The target is a bacterial protein containing a transcriptional coactivator p15 (PC4) C-terminal domain, and the starting design is a helical minibinder of 82 residues.

Target sequence: MDFSELKKAVQKQVAINEPDFIKDNPDSLNIGYMELNPTQKIIFSLSTFKGKKYFSVRNWFQAESGDWAPTKKGVNLSFDKFAEFEDMVKLFAQAVQLDK

Starting design: SEAELAASIASEVRRLAKQSPAFQKFEKGLSEDDLYLYQHYVNQVIRRSLELAKAQGGSISDAEVKAELDKYMKEFGERALQ

Predicted complex (target, then binder):
Amino acid sequence: MDFSELKKAVQKQVAINEPDFIKDNPDSLNIGYMELNPTQKIIFSLSTFKGKKYFSVRNWFQAESGDWAPTKKGVNLSFDKFAEFEDMVKLFAQAVQLDK
Amino acid sequence: SEAELAASIASEVRRLAKQSPAFQKFEKGLSEDDLYLYQHYVNQVIRRSLELAKAQGGSISDAEVKAELDKYMKEFGERALQ
């Protein structure tokens, strides 16, 4: 499935939660975010670059203008890495819940 | 047309970004897997340049595009690489 078709399918079938400041971009789709503080978010997104698809977990910050931009703090991984990534998140969940 | 203006500005911004020392330094600071950030930053300058061109009667000079590139990098570039 090309990225344009995938983006439309995700927008129809997944309960995505885009941040308010996101501008439409044909090469990406923001699916959710975590609020770190009023001027920093971690954005979870899908993207395409040079014909490949990626998922991303990445820091974005707000400048004095009110505009937001991504930083190099984060990861951008090809789709074939998602199963491994998901397995590691499950390990985080087990480990983190032991912190009592 | 608006479509022709947008395409012309996108082409000009992409060309001038490759000549910009600030954008060159930003690109060098990114791994291959993060080069989409460069694309995002260029796209934002395209959007700002198109808005400026529309506000001044449908044109923008190379000097004005270079100024937009420099302003964007001043606002975001160093923090993005920290």
């Amino acid at each position: 499935m090309d990225f344009s078709e995938l983006k439309k399918a995700v927008q129809k079938q997944v309960a995505i939660n885009e941040p308010d400041f996101i501008k439409d971009n044909p090469d990406s789709l923001n699916i959710g975010y975590m609020e770190l503080n009023p001027t920093q978010k971690i954005i979870f997104s899908l993207s395409t670059f040079k014909g490949k698809k990626y998922f991303s977990v990445r820091n974005w910050f707000q400048a004095e203008s009110g505009d937001w931009a991504p930083t190099k703090k984060g990861v951008n991984l090809s789709f074939d890495k998602f199963a491994e990534f998901e397995d590691m998140v499950k390990l985080f969940a087990q480990a983190v819940q032991l912190d009592k | 047309s608006e479509a022709e203006l947008a395409a012309s500005i996108a082409s000009e911004v992409r060309r001038l970004a490759k000549q910009s020392p600030a954008f060159q330094k930003f690109e060098k600071g990114l791994s291959e897997d993060d080069l989409y950030l460069y694309q995002h930053y260029v796209n934002q300058v395209i959007r700002r340049s198109l808005e400026l061109a529309k506000a001044q009667g449908g044109s923008i000079s190379d000097a004005e595009v270079k100024a937009e590139l420099d302003k964007y990098m001043k606002e975001f570039g160093e923090r993005a690489l920290q």

Every structure here, and every verdict on binding, is computed rather than measured.

The binder meets the target mainly through helices 3 and 4. On helix 3, L35, Y36 and Q39 gather around the target's F49, while L37, H40 and Y41 surround its P70, with H40 also reaching its W60. Salt bridges join the binder's D34 to target R58, and its R47 and R48 to target D67. On helix 4, F76 and R79 rest on the target's F61, and the backbone at A80 and L81 hydrogen-bonds to target K72. Each round mutates the parent, meaning the best design so far.

Round 1 changes Y to K at position 41, and due to this mutation the predicted interaction is undermined. The tyrosine lies against the target's A69 and P70 and hydrogen-bonds to the P70 backbone. The variant cannot be placed reliably, but a flexible, charged lysine is probably a poor substitute for a flat ring tipped with a hydroxyl.

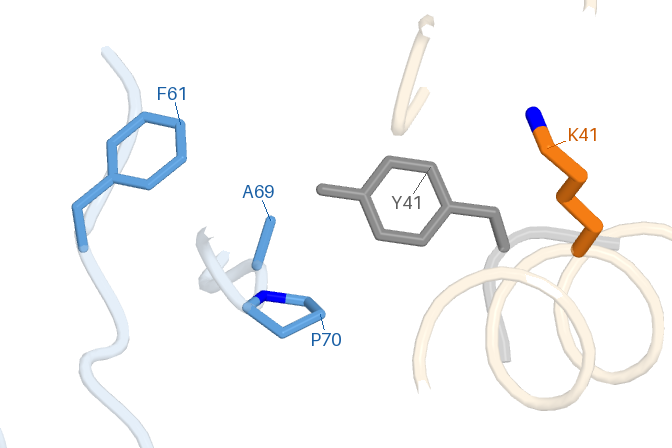
Y to K at position 41, with the old side chain in gray, the new one in orange, and target residues F61, A69 and P70 in blue. Only one of the repeated predictions is pictured each time, with dashes for its possible hydrogen bonds; the text counts only contacts that most of the models share.

Assuming the binder instead acquires Y to L at position 41, in round 2, the complex is expected to be much less stable. Again no dependable structure emerges. Leucine is hydrophobic but has neither ring nor hydroxyl, which suggests that greasiness alone does not satisfy the target around P70.

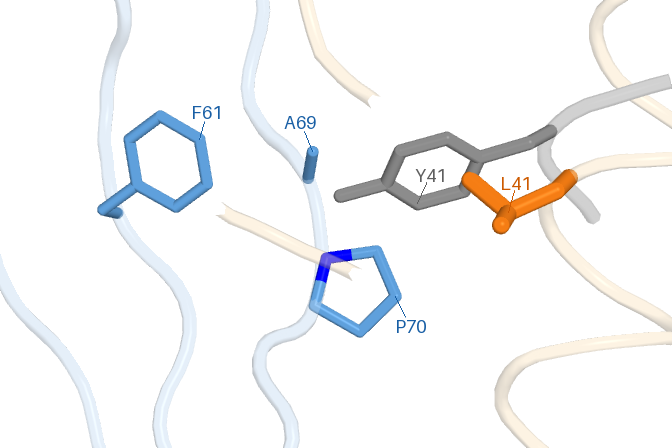
Y to L at position 41, beside target F61, A69 and P70.

Round 3 tries L to A at position 37, and what this does, basically, is reduce predicted binding sharply. The leucine nestles against the target's R58, P70 and T71. The variant's position is uncertain, but alanine's lone methyl group would likely leave that space unfilled.

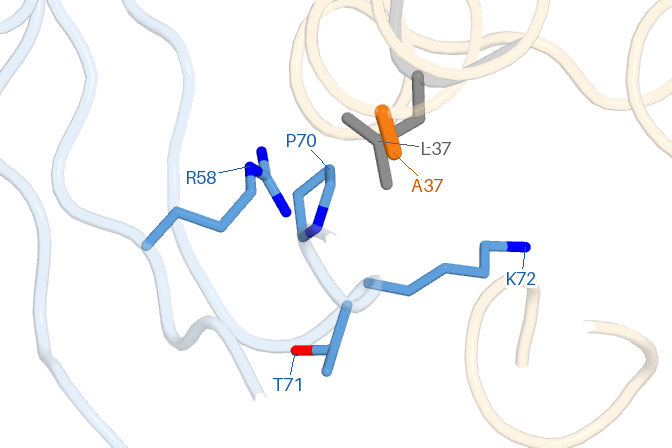
L to A at position 37, among target R58, P70, T71 and K72.

Round 4 pairs D to W at position 34 with A to Y at position 80, and our model suggests that they hinder recognition of the target. Tryptophan cannot keep the binder loop's salt bridge to target R58, and tyrosine adds bulk where the binder's backbone meets that of target K72. With no trustworthy structure, neither mutation can be singled out.

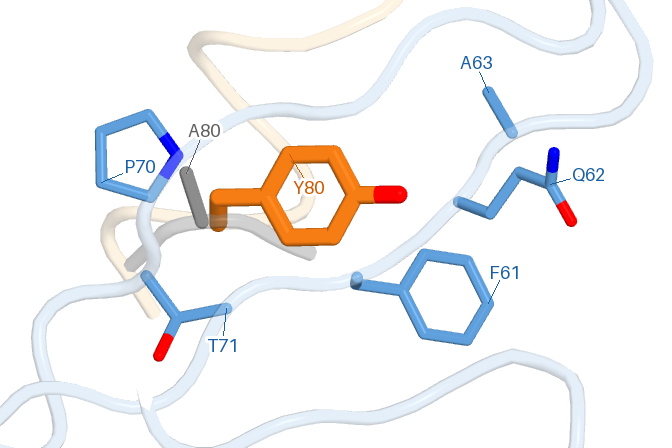
A to Y at position 80, near target F61, P70 and T71.

When it comes to round 5, with L to D at position 35 and H to Y at position 40, predicted binding gets better. D35 still lies against the target's F49 and adds a salt bridge to its K50. Y40 covers target W60 and P70 as the histidine did, but with a larger ring. Elsewhere, the binder's G29 and Q82 gain backbone hydrogen bonds to target K72 and K73 respectively, while its D34 and L37 let go of target R58 and its Y36 leaves target F49. The charge pair, the ring or both may account for the gain. This variant becomes the parent.

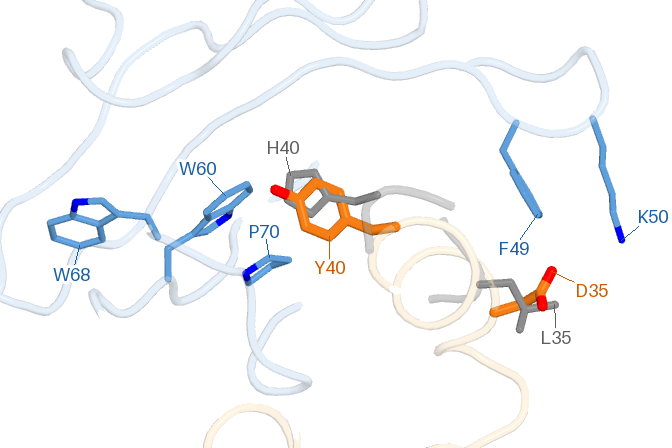
L to D at position 35 and H to Y at position 40, with target F49, K50, W60 and P70.

In round 6, the binder with S to G at position 31 and Q to S at position 39 is predicted to bind more avidly than the parent. Position 31, in a loop, makes no lasting contact with the target in either form, and S39 only grazes the target's F49, where the glutamine leaned on it. The contacts do not explain the improvement. Both mutations are carried forward.

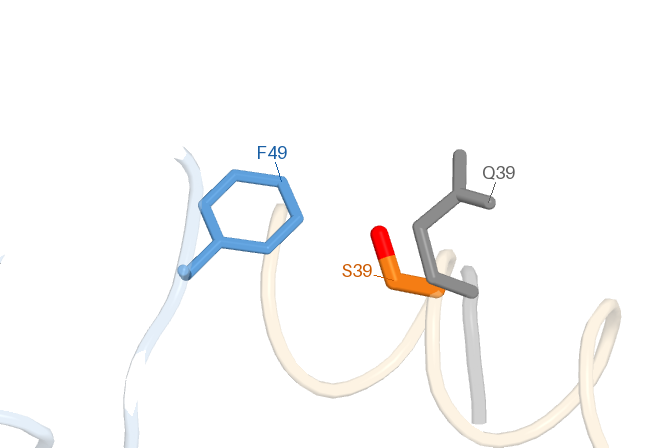
Q to S at position 39, next to target F49.

Due to R to M at position 47 and E to K at position 75, in round 7, the modelled interaction is severely undermined. In the parent, R47 rests on target K23, while E75 lies against target A63 and hydrogen-bonds to the side chain and backbone of target S65. Lysine cannot accept hydrogen bonds as glutamate does, which may matter, but the variant has no reliable placement and the methionine could share the blame.

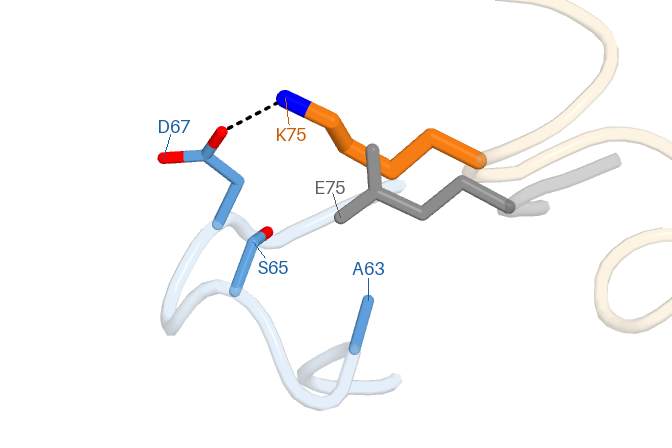
E to K at position 75, near target A63, S65 and D67.

If the binder acquires L to I at both positions 37 and 81, as in round 8, the complex is expected to be about as stable as before. Position 37 trades the target's P70, T71 and K72 for its R58, and position 81 goes from brushing target K72 to forming a backbone hydrogen bond with it. The binder's Y40 and Y41 gain contact with target A69, but its G29 and Q82 lose their hydrogen bonds. Gains and losses seem to cancel, and the parent stays.

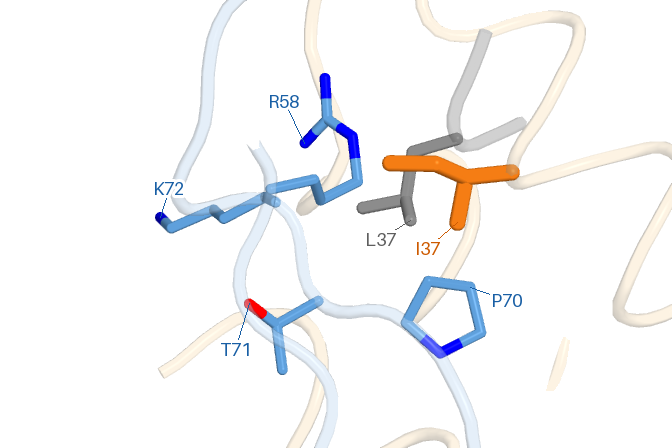
L to I at position 37, among target R58, P70, T71 and K72.

Round 9 combines Y to F at position 72 with F to Y at position 76, and the basic effect is a steep drop in predicted binding. The binder's Y72 only skims target A69, whereas its F76 is seated among target F61, A63, D67 and A69. An added hydroxyl may not fit that snug site, or the one removed at position 72 may support the binder's fold. No dependable structure settles the question.

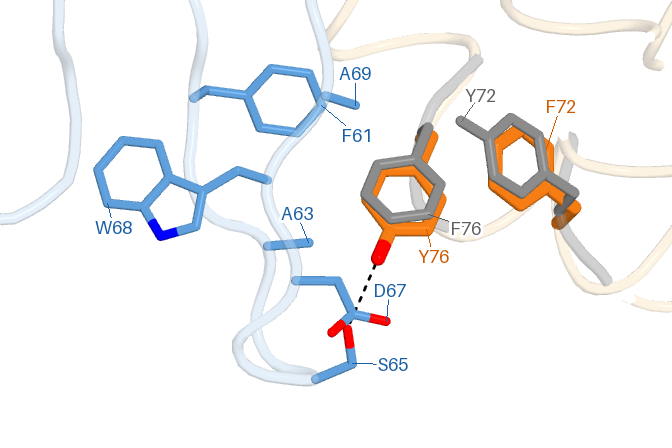
Y to F at position 72 and F to Y at position 76, with target F61, A63, D67 and A69.

For round 10, our model suggests that Y to M at position 40 greatly hinders recognition. Methionine still touches the target's W60 and P70 and even reaches its R58. Further off, the binder's D35 and Y36 gain contacts, while its E75 and Q82 lose hydrogen bonds. A flexible chain can evidently reach the same neighbors as a ring, but it probably cannot match a broad, rigid face against tryptophan and proline.

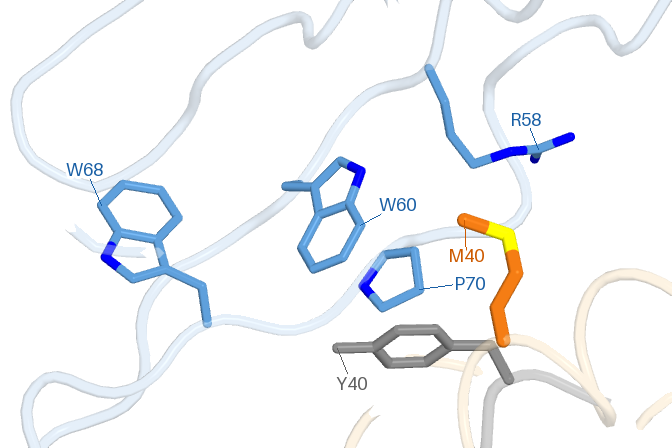
Y to M at position 40, beside target R58, W60, W68 and P70.

As for round 11, with L to E at position 37 and R to G at position 79, predicted binding gets much worse. E37 forms a salt bridge with target R58 and a hydrogen bond with target N76, but these may not repay the cost of stripping water from a charge in a site that held leucine. Glycine, meanwhile, gives up most of the arginine's contact with target F61 and may loosen helix 4. Either could be responsible.

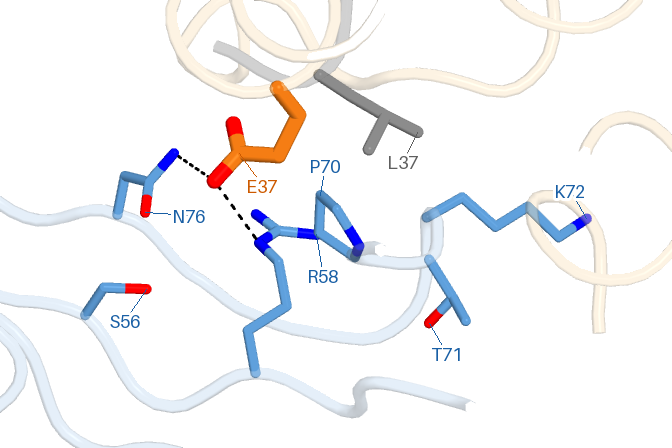
L to E at position 37, with target R58, P70 and N76.

In round 12, the binder with R to W at position 47 and L to R at position 81 is expected to bind far less avidly than the parent. The first mutation puts a bulky ring where arginine rests on target K23. The second puts a positive charge near target K72, which the leucine hardly touches. Crowding and repulsion are both plausible, though the variant's fit is too uncertain to tell.

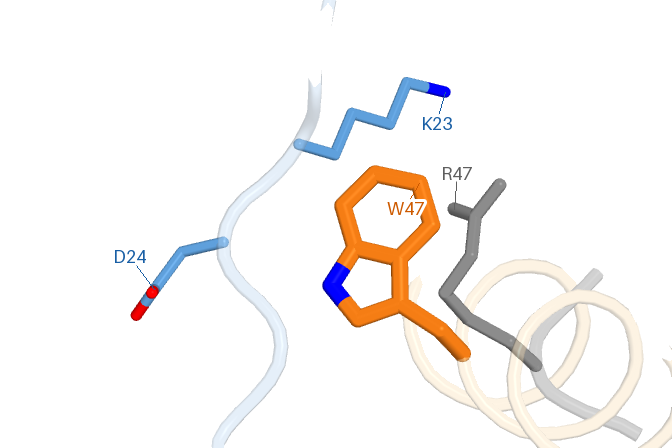
R to W at position 47, near target K23 and D24.

Round 13 introduces A to P at position 80, and as a result the computed interaction is badly undermined. The alanine, in helix 4, shares a backbone-to-backbone hydrogen bond with target K72. Proline lacks an amide hydrogen and tends to distort helices, so it probably disrupts this geometry, although no reliable structure shows it.

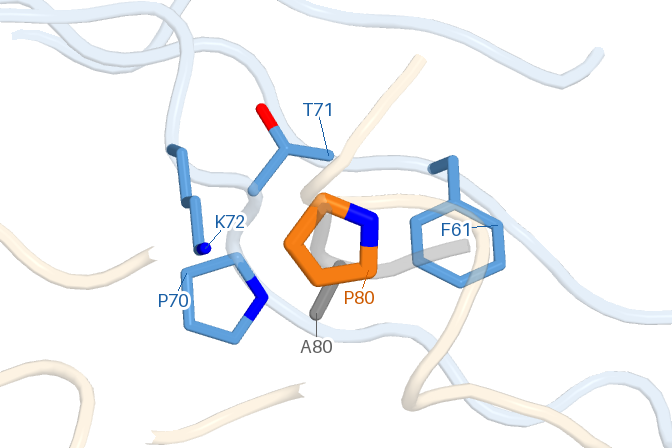
A to P at position 80, with target F61, P70, T71 and K72.

Assuming the binder acquires D to M at position 34, in round 14, the complex is predicted to be more stable. In the parent, the aspartate no longer pairs with target R58 and only brushes target K72. Methionine settles against that lysine, whose long hydrocarbon stem likely suits a flexible, nonpolar partner. Nearby, the binder's D35 recovers its salt bridge to target K50, and its Y36 again touches target F49 and hydrogen-bonds to target R58. Contacts with target T71 and the S65 backbone lapse. M34 joins the parent.

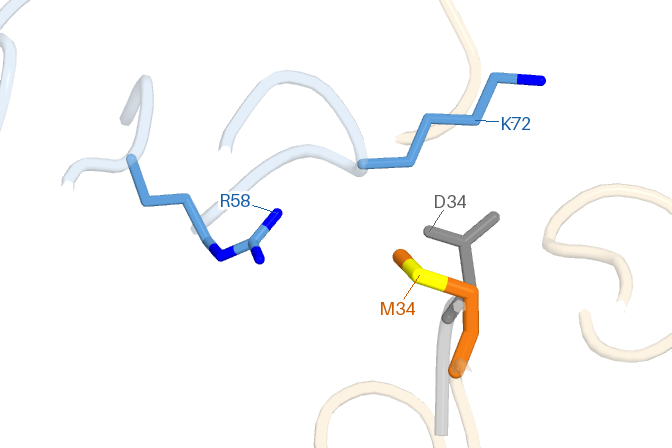
D to M at position 34, beside target R58 and K72.

What round 15 does, with M to V at position 34 and Y to W at position 41, is reduce predicted binding drastically. The variant cannot be positioned with confidence. Valine may be too short to reach target K72, and tryptophan, though aromatic, is larger than tyrosine and unlikely to reproduce its hydrogen bond to the backbone of target P70.

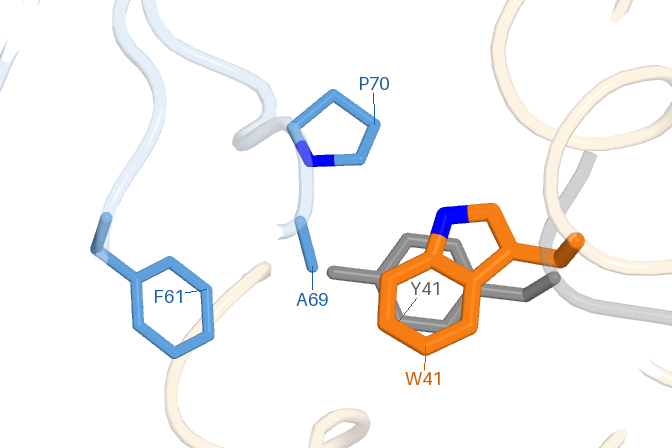
Y to W at position 41, beside target F61, A69 and P70.

Round 16 brings D to M at position 35 and R to H at position 48, which our model suggests strongly hinder recognition. Both replace salt-bridging residues: D35 pairs with target K50, and R48 with target D67. Methionine is neutral and histidine mostly so, making lost charge pairing a reasonable guess in the absence of a dependable structure.

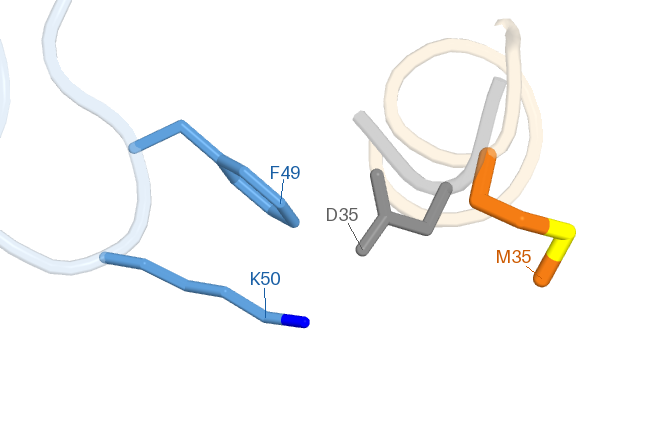
D to M at position 35, laid onto the parent's pose, with target F49 and K50.

Now, when it comes to D to N at position 35 and S to L at position 39, in round 17, predicted binding gets far worse. Asparagine is about the size of aspartate but uncharged, and it holds on to neither K50 nor F49 of the target. L39 touches target F49, as the serine does in this parent, while the binder's Y36 loses that ring. The missing charge, crowding by leucine, or both could be at fault.

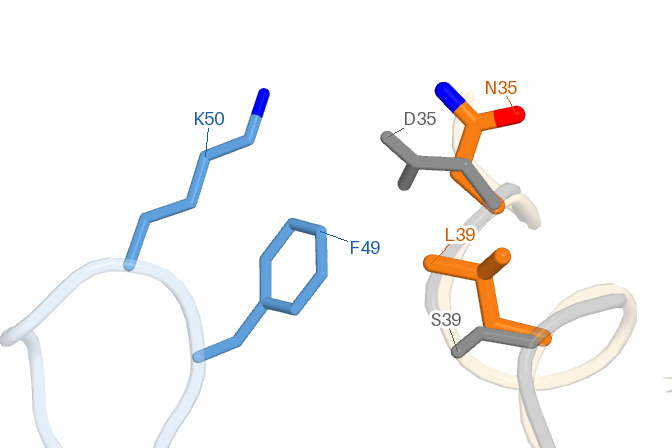
D to N at position 35 and S to L at position 39, with target F49 and K50.

In round 18, the binder with R to F at position 79 is predicted to bind less avidly than the parent. Both side chains lie against the target's F61, so the contacts offer no explanation. Pairing one aromatic ring with another does not guarantee a gain.

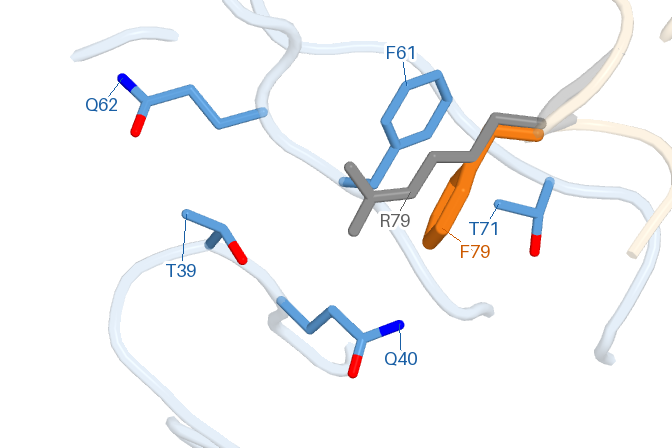
R to F at position 79, near target F61, Q62 and T71.

The best design overall is the one from round 14, which is predicted to bind far better than the start. It carries S to G at position 31, D to M at 34, L to D at 35, Q to S at 39 and H to Y at 40.

Final design: SEAELAASIASEVRRLAKQSPAFQKFEKGLGEDMDYLYSYYVNQVIRRSLELAKAQGGSISDAEVKAELDKYMKEFGERALQ

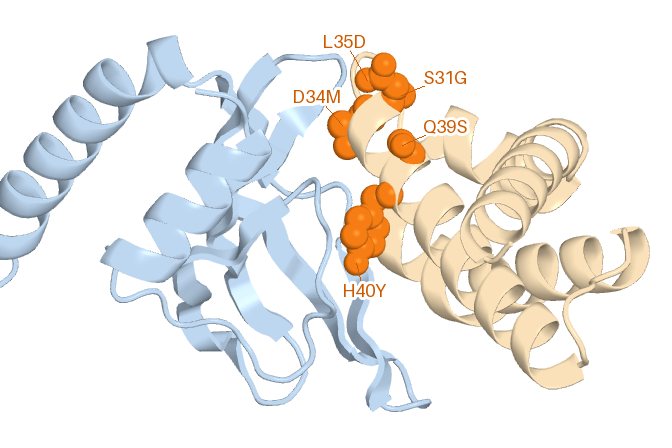
The final complex, with the target in pale blue, the binder in pale orange, and the side chains that differ from the start as orange spheres.

Against this target, the predictions favor a helix 3 that surrounds target P70 with tyrosines at positions 40 and 41 and a branched hydrophobic residue, leucine or isoleucine, at 37. They favor methionine at 34 against target K72, and Y36 lying across target F49 and R58. Around this core, the preferred design has aspartate at 35 facing target K50, arginine at 48 facing target D67, and small residues at 31 and 39. On helix 4 it keeps a hydrogen-bonding glutamate at 75, phenylalanine at 76 and arginine at 79 against target F61, and alanine at 80, where the two backbones meet. The evidence for positions 31, 35, 39, 48, 75 and 76 comes only from paired mutations, and that for 36 from contacts alone.

The predictions argue against replacing the tyrosines at 40 and 41, shrinking position 37, or placing phenylalanine at 79 or proline at 80. More tentatively, they discourage putting a charge at 37 or removing the salt bridges at 35 and 48.